Nanobody mutations against an archaeal helix-turn-helix regulator

The target was a helix-turn-helix transcriptional regulator from Archaea.

Target sequence: MRTVRETQPLDNALMIIGKKFDLQIIDSINKNGDKARFNQIKKDIPSINPRILSMRLKELERNKVIEKHLILGTPVKTEYSLTKKATPLIDIIDKLKNWGKMIG

Starting nanobody, numbered sequentially along the chain: EVQLVESGGGLVQPGGSLRLSCAASGGTISYDVIGWFRQAPGKEREFVAAILVTRGETAYADSVKGRFTISADNSKNTAYLQMNSLKPEDTAVYYCAKIENGKPKDWGQGTLVTVSS

Modelled complex:
């Protein structure tokens, strides 16, 4: 008798991108040419407060969905881009937008 | 909350070298930008160098480029500033800070570097 290991792929995905604003953050970075600064993302998602945005960005980076880059300037700044792990999410987000148009 | 402690300052002759350390506690610096700043007597605190710890990307002020090297050791939760070819103009209290959204925060107490013959 073979032991069946239960696979829960949706649960795996939701653990990484299932928090409020996660998909909007990913969409914002993509819309900004895969180079978005904190204030650009905040502008795209006016309902998010800065503390929550900071927390979500750190978690998305920890889960290797986004990555941070250093930009030399006065002051020194960072910008965010999507990782290879996140690339398939662009199409998924587009499909969610299409569904959202149909129900809105 | 991350707490930063600078060390390694001292008195050195022009042309000499020093290595400063910025040891972090109370949290990891793995995903942070750590910056070094300095304040000479009677002057504003000025940017020296920064490192994005997880990726190793660095930035330098023009006045130190080629002479100073910033690095980090994630396993020791510490950033370093190697200062070579020191000049009297480098005399300052050196501070490290975490840089968030272009704003330095969580400043250390500073370490004094004096470059004098």
């Amino acid at each position: 008798m073979r032991t069946v290991r239960e696979t829960q792929p949706l649960d795996n995905a939701l653990m990484i991108i299932g928090k409020k604003f996660d998909l909007q953050i990913i969409d914002s970075i993509n819309k900004n040419g895969d180079k978005a600064r904190f204030n650009q993302i905040k502008k795209d998602i006016p309902s998010i407060n800065p503390r929550i945005l900071s927390m979500r960005l750190k978690e998305l980076e920890r889960n290797k969905v986004i990555e941070k880059h250093l930009i030399l300037g006065t002051p020194v700044k960072t910008e965010y881009s999507l990782t290879k792990k996140a690339t398939p999410l662009i199409d998924i987000i587009d499909k969610l937008k299409n569904w959202g148009k149909m129900i809105g | 909350e991350v707490q930063l402690v600078e060390s390694g300052g001292g008195l050195v002759q022009p042309g000499g070298s020093l290595r400063l350390s910025c040891a972090a506690s109370g949290g990891t610096i793995s995903y942070d930008v750590i910056g070094w700043f300095r304040q000479a007597p009677g002057k504003e605190r000025e940017f020296v160098a920064a490192i994005l710890v997880t990726r190793g990307e660095t930035a330098y002020a023009d006045s130190v480029k080629g002479r100073f090297t910033i690095s980090a050791d994630n396993s020791k939760n510490t950033a370093y500033l190697q200062m070579n070819s020191l000049k009297p103009e480098d005399t300052a209290v050196y501070y490290c800070a975490k840089i968030e959204n272009g704003k330095p925060k969580d400043w250390g107490q500073g370490t004094l570097v004096t470059v004098s013959s």

Every structure and outcome here reflects a model's prediction of the interface, not a laboratory measurement.

The first design combined V33L, K98F and G102K, and its predicted affinity was far lower than that of the starting nanobody, the initial reference. Originally, the binder's Val33 lay against target Leu70, Lys98 sat near the like-charged target Lys58, and Gly102 grazed target Pro75, Val76 and Lys77. Larger side chains may have crowded these sites, but the variant could not be placed reliably enough to tell.

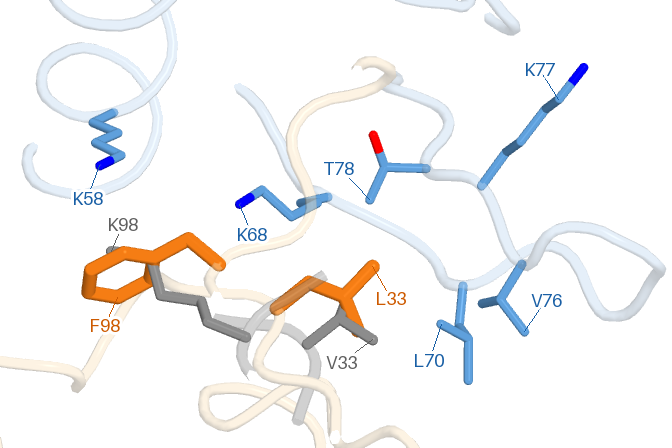
V33L and K98F near target Lys58, Leu70 and Val76, with old side chains in gray, new ones in orange and target residues in blue. Each close-up shows one of several predicted models, with close polar atoms joined by dashes; the text counts only contacts that most of the models share.

Y31H, V33P and L52F together were predicted to impair binding. In the reference, Tyr31 of CDR1 rested on the target's helical Glu61 and Arg62 and made a backbone hydrogen bond to target Lys68, while Leu52 of CDR2 covered target Lys68 and His69. With both residues and Val33 replaced, the binding position became uncertain, and no single mutation could be blamed.

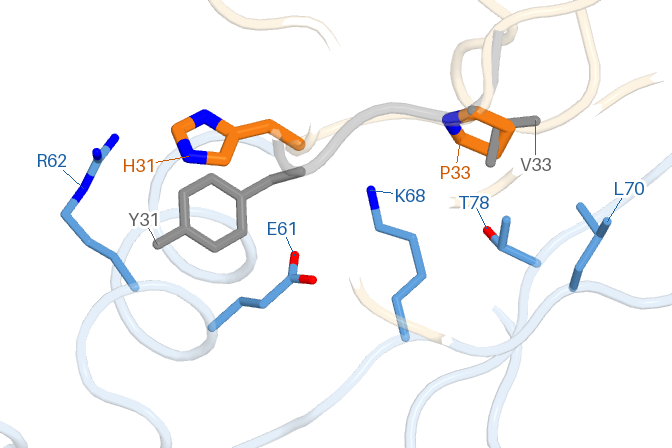
Y31H and V33P, overlaid on the earlier design's pose, with target Glu61, Arg62, Lys68 and Leu70.

Y31G alone lowered predicted affinity and left no dependable pose. Glycine can still form backbone hydrogen bonds, but it has nothing to lay against target Glu61 and Arg62. The loss of the ring's packing, perhaps along with a floppier loop, was the likely cost.

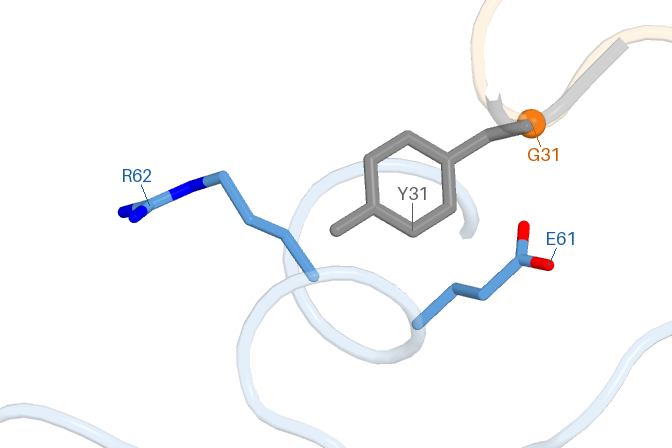
Y31G beside target Glu61 and Arg62.

With Y31A, L52I and T58V, the modelled interface deteriorated. Alanine removed the same ring, isoleucine moved the branch point of the side chain facing target Lys68 and His69, and valine replaced a threonine that only brushed target Leu70. The pose was unresolved, though the outcome fitted a need for tyrosine's broad surface at binder position 31.

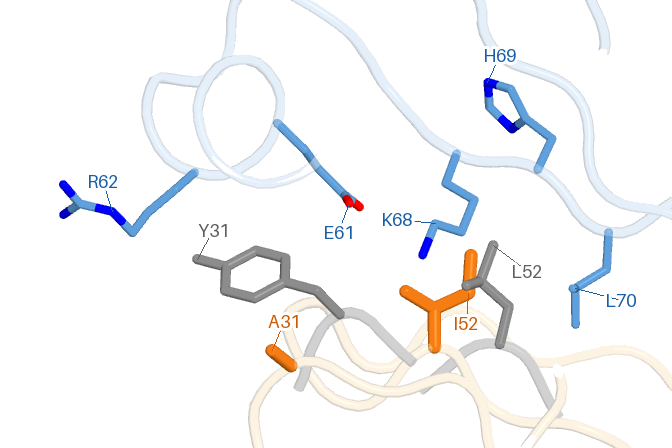
L52I and Y31A with target Glu61, Arg62, Lys68 and His69.

The next design carried Y31F, V33I and L52I and was predicted to impair binding. These were conservative mutations: phenylalanine kept the ring that had met target Glu61 and Arg62, and both isoleucines offered hydrocarbon to the target strand from Lys68 to Leu70. Yet no trustworthy pose emerged, so either the tyrosine hydroxyl or the precise aliphatic shapes may have mattered.

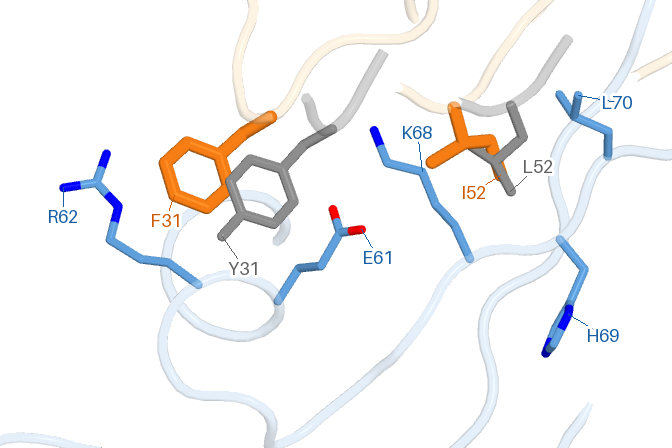
L52I and Y31F near target Glu61, Arg62, His69 and Leu70.

R55N with G102E raised predicted affinity, and this design became the reference. In CDR2, Arg55 had formed a salt bridge with target Glu67 and had hydrogen-bonded to and leaned on target His69, whereas Asn55 only skimmed target Lys68 and His69. In CDR3, Glu102 turned glycine's glancing contact into a salt bridge with target Arg37 and packing against target Lys77. The binder's Glu100 also gained a hydrogen bond to target Ser54. An acid suited those basic neighbors and plausibly outweighed the CDR2 losses, although the mutations were not tested separately.

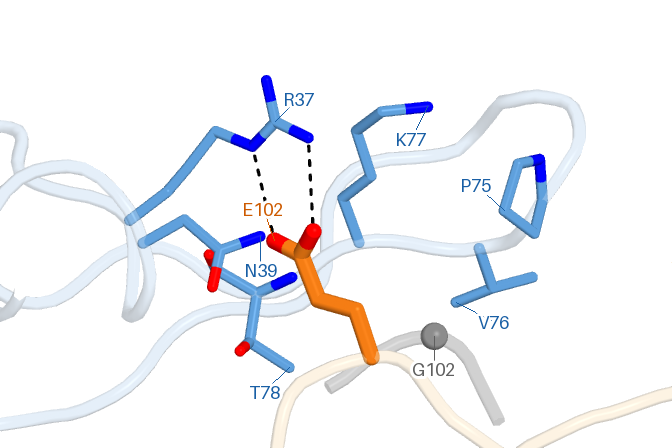
G102E among target Arg37, Asn39, Pro75 and Lys77.

I51V and L52A left predicted affinity essentially unchanged, and neither was kept from this design. Binder position 51 hardly reached target Leu70 with either side chain. Ala52 held on to Leu70 but gave up leucine's contacts with target Lys68 and His69. In apparent compensation, the binder's Tyr31, Val33 and Thr54 settled against target Lys58, Lys68 and Glu61, respectively.

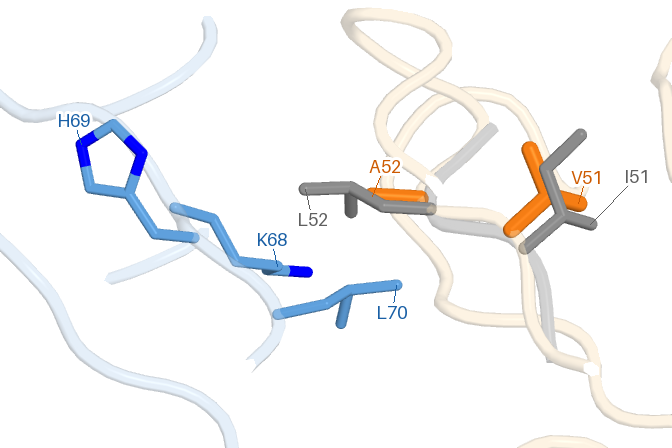
L52A and I51V beside target Lys68, His69 and Leu70.

The modelled interface deteriorated under Y31H and E100Y. His31 preserved the backbone hydrogen bond to target Lys68 but lost the packing on Glu61 and Arg62, suggesting that the smaller ring covered that helix poorly. Tyr100 rested against target Ser54 without the hydrogen bond that glutamate had made. Either loss could have contributed.

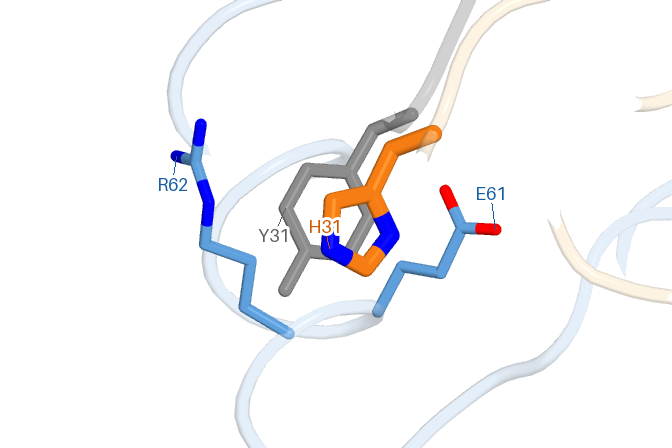
Y31H next to target Glu61 and Arg62.

D32E, a single CDR1 mutation, was predicted to improve binding and was carried into the reference. Both aspartate and glutamate formed a salt bridge with target Lys58, so the contacts alone did not explain the gain. Glutamate's extra methylene may have let the charges meet with less strain.

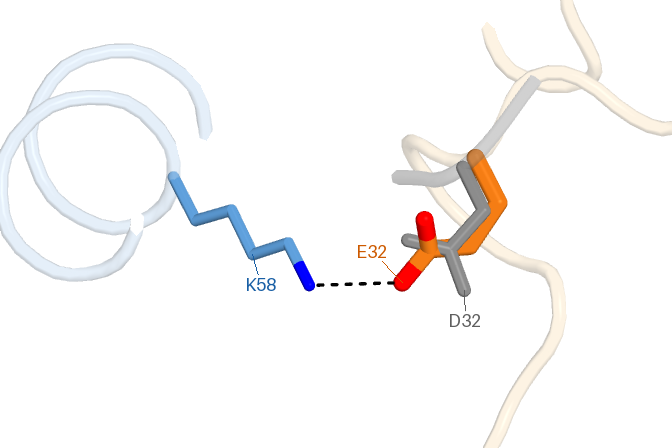
D32E with target Lys58.

Pairing L52A with E100T made predicted affinity much lower, and the nanobody had no well-defined pose. Leu52 had lain on target Lys68 and His69, and Glu100 had hydrogen-bonded to target Ser54. Since L52A had been tolerated earlier, suspicion fell on the shorter, uncharged Thr100, although the two mutations might have been harmful only in combination.

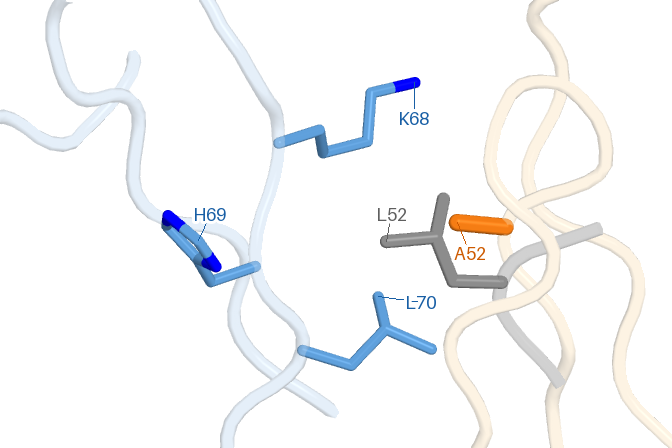
L52A facing target Lys68, His69 and Leu70.

S30A, T54S and N101G improved the modelled interface, giving a new reference. Binder position 30 had no persistent contact before or after. The binder's Ser54 hydrogen-bonded to target Glu61, which threonine had only grazed. Gly101 exchanged asparagine's packing on target Phe38 for a backbone-to-backbone hydrogen bond with target Thr78, perhaps because glycine let the loop approach that strand. The binder's Tyr31 and Glu32 also packed on target Lys58, while Glu102 gained contact with target Pro75 and lost its salt bridge to Arg37. That bridge was apparently dispensable, but credit for the gain belonged to the three mutations as a group.

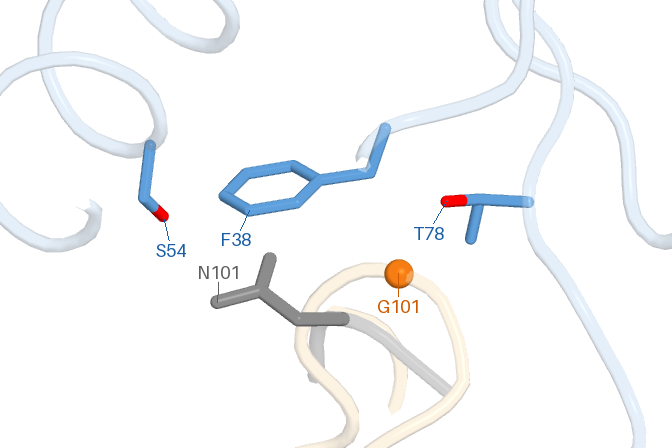
N101G near target Phe38, Ser54 and Thr78.

A59L and E102W were predicted to impair binding severely. Leu59 spread from alanine's contact with target Leu72 onto Leu70, Ile71 and Val76 as well, while Trp102 left target Pro75 and Lys77 for Phe38 and Asn39. The binder's Glu100 gained a salt bridge to target Lys58, but CDR2 paid a price: Leu52 came off target His69, and Asn55 and Glu57 lost their hydrogen bonds to the target's Lys68 backbone and His69, respectively. The added bulk seemed to have levered CDR2 away from the strand.

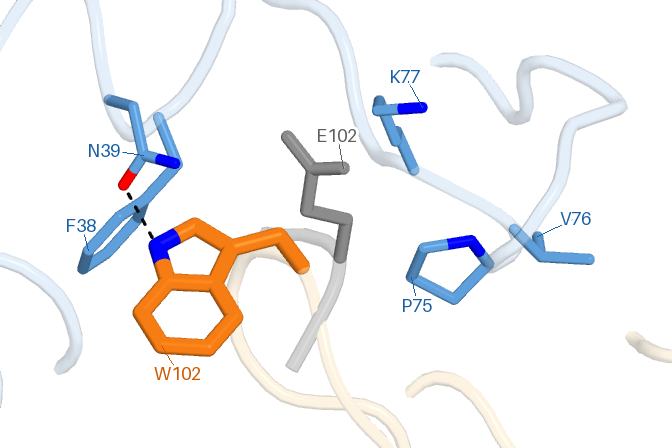
E102W with target Phe38, Asn39, Pro75 and Lys77.

Predicted affinity was far lower with L52F, S54N and E102Y. Each enlarged a binder residue already in contact: Leu52 on target Lys68 through Leu70, Ser54 bonded to target Glu61, and Glu102 on target Pro75 and Lys77. Crowding was a reasonable guess, but the pose was too uncertain to locate any clash.

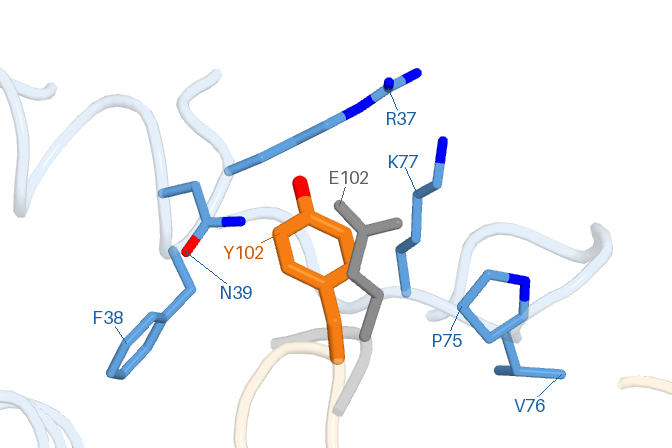
E102Y near target Phe38, Asn39, Pro75 and Lys77.

A50W together with K105L caused a large deterioration in the modelled interface, with no credible placement of the nanobody. The binder's Ala50 had just reached target Leu70, and Lys105 had no lasting contact. Tryptophan may not have fitted in alanine's space, though an indirect effect of Leu105 on CDR3 remained possible.

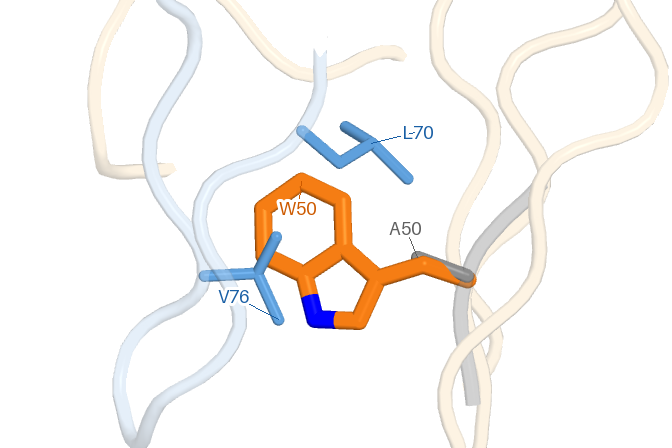
A50W beside target Leu70 and Val76.

T28S and L52A gave higher predicted affinity, and both entered the reference. Binder position 28 made no consistent contact as threonine or serine. Ala52 again kept target Leu70 while releasing Lys68 and His69, and the binder's Val33 again picked up Lys68, suggesting that a small residue let its neighbor move in. L52A had now appeared in neutral, much poorer and better designs, so its value probably depended on the accompanying residues.

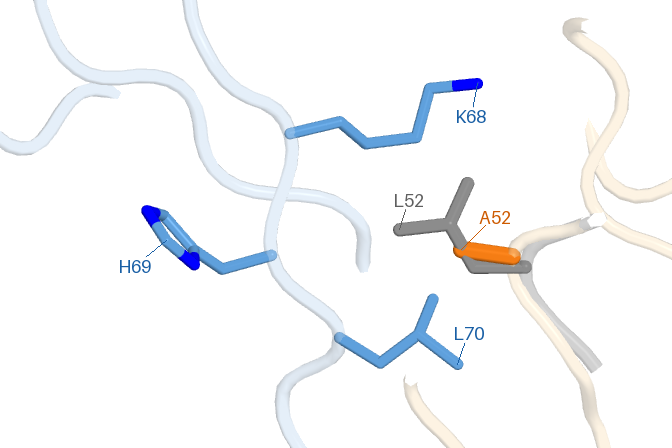
L52A with target Lys68, His69 and Leu70.

On its own, E102P was predicted to impair binding. In the reference, Glu102 hydrogen-bonded to target Asn39 and lay against Pro75 and Lys77, whereas proline made only faint contact with target Phe38, Asn39 and Pro75. The binder's Gly101 lost its backbone bond to target Thr78, and Glu100 left target Phe38 while gaining a salt bridge to Lys58. Proline probably both removed a useful side chain and reshaped the loop.

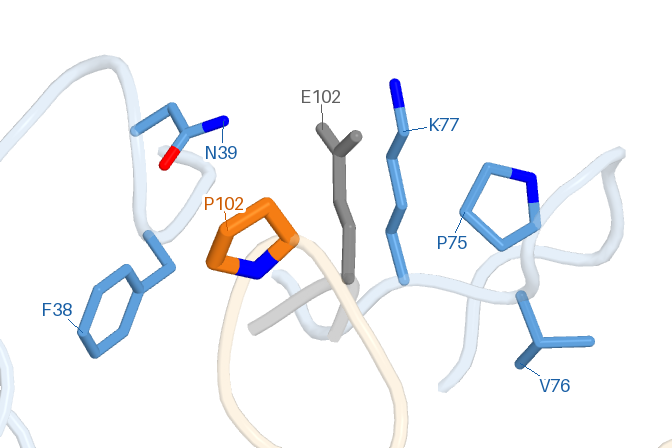
E102P among target Phe38, Asn39, Pro75 and Lys77.

T58K with E102T lowered predicted affinity. Binder position 58 remained only marginally in contact with target Leu70. Thr102 preserved the packing on target Pro75 and Lys77 but lost the hydrogen bond to Asn39, and the bond between binder Gly101 and target Thr78 disappeared again. This suggested that glutamate's reach and polar tip helped hold CDR3 in place, although T58K could also have contributed.

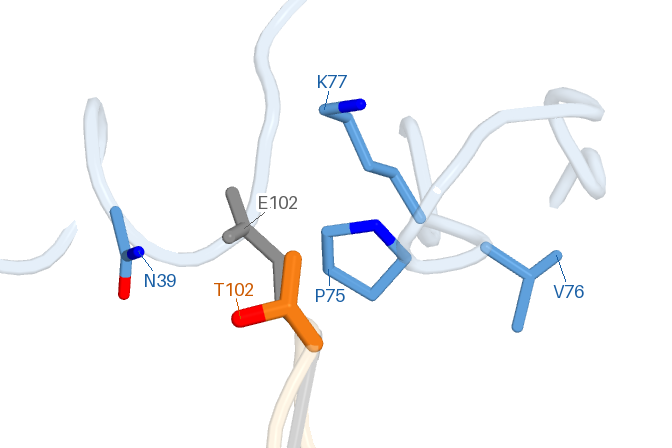
E102T with target Asn39, Pro75 and Lys77.

The modelled interface deteriorated sharply with V33F and S54R, and no reliable pose was found. The binder's Val33 had nestled against target Lys68 and Leu70, and its Ser54 had bonded to target Glu61. Arginine could in principle pair with that glutamate, but both replacements were much larger and may have overfilled their sites.

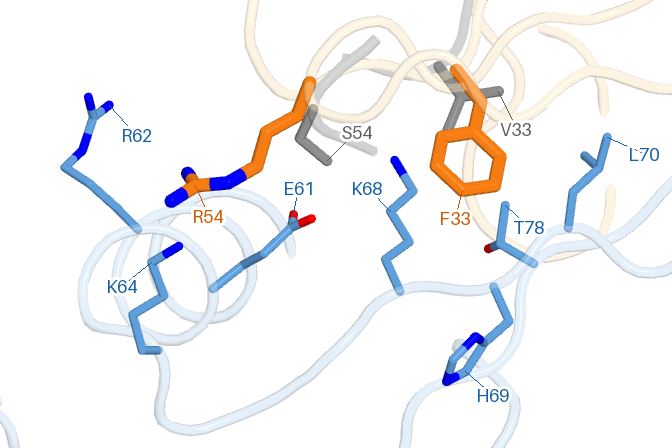
V33F and S54R near target Glu61, Lys68 and Leu70.

E32V and I99L were predicted to impair binding greatly. Val32 lost glutamate's salt bridge and packing with target Lys58, merely brushing Lys58 and Lys68, while binder position 99 stayed in light contact with target Val76. In CDR3, Glu100 lost target Phe38 and Gly101 lost its bond to target Thr78. Removing the acid was a likely cause, but Leu99 may also have disturbed its loop.

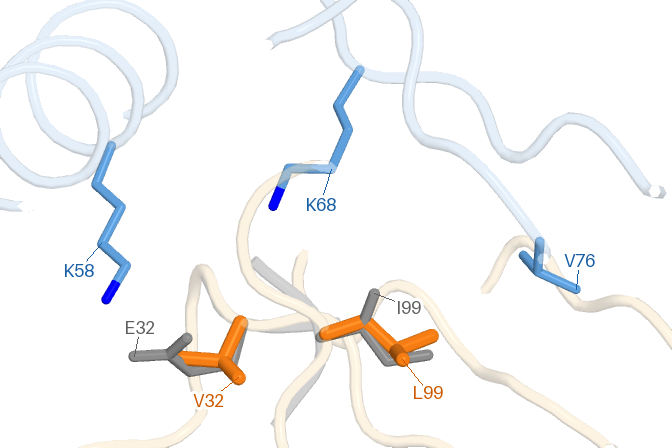
E32V and I99L with target Lys58, Lys68 and Val76.

The best design overall was the reference established by T28S and L52A, which also carried S30A, D32E, T54S, R55N, N101G and G102E. Its predicted affinity was far higher than the starting nanobody's, and its interface was modelled with confidence.

Final sequence: EVQLVESGGGLVQPGGSLRLSCAASGGSIAYEVIGWFRQAPGKEREFVAAIAVSNGETAYADSVKGRFTISADNSKNTAYLQMNSLKPEDTAVYYCAKIEGEKPKDWGQGTLVTVSS

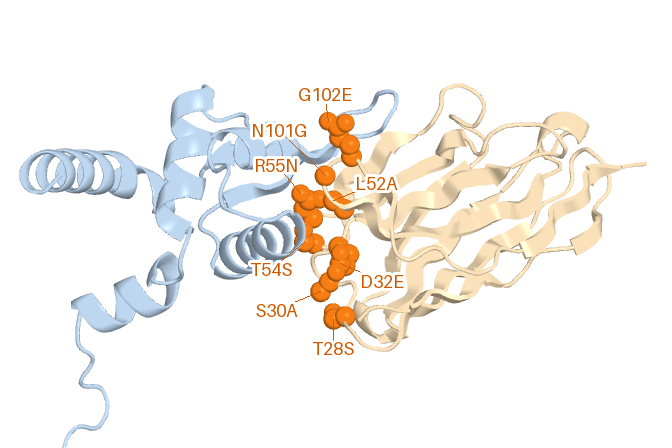
The whole final complex, with the target in pale blue, the binder in pale orange and side chains that differ from the start as orange spheres.

Against the target's helical Lys58, Glu61 and Arg62, the predictions favored tyrosine at binder position 31, glutamate at 32 to pair with Lys58, and a small hydrogen-bonding serine at 54 facing Glu61. Along the target's Lys68 to Leu70 strand, they favored compact Val33 and Ala52 for packing, with Asn55 and Glu57 supplying hydrogen bonds. The binder's framework Phe47, never varied, covered target Leu72 and Val76. In CDR3, the favored arrangement was Glu100 against target Phe38, Pro50 and Ser54, a flexible Gly101 bonded to the backbone of target Thr78, and Glu102 reaching target Asn39 while resting on Pro75 and Lys77.

The predictions disfavored replacing the binder's Tyr31, Glu32, Glu100 or Glu102, and designs with bulkier residues at binder positions 33, 50, 52, 54 or 59 fared poorly, though much of this evidence came from combined mutations. Overall, they favored well-placed acids and small residues that preserved the hydrogen bonds to the target's strands over added hydrophobic bulk.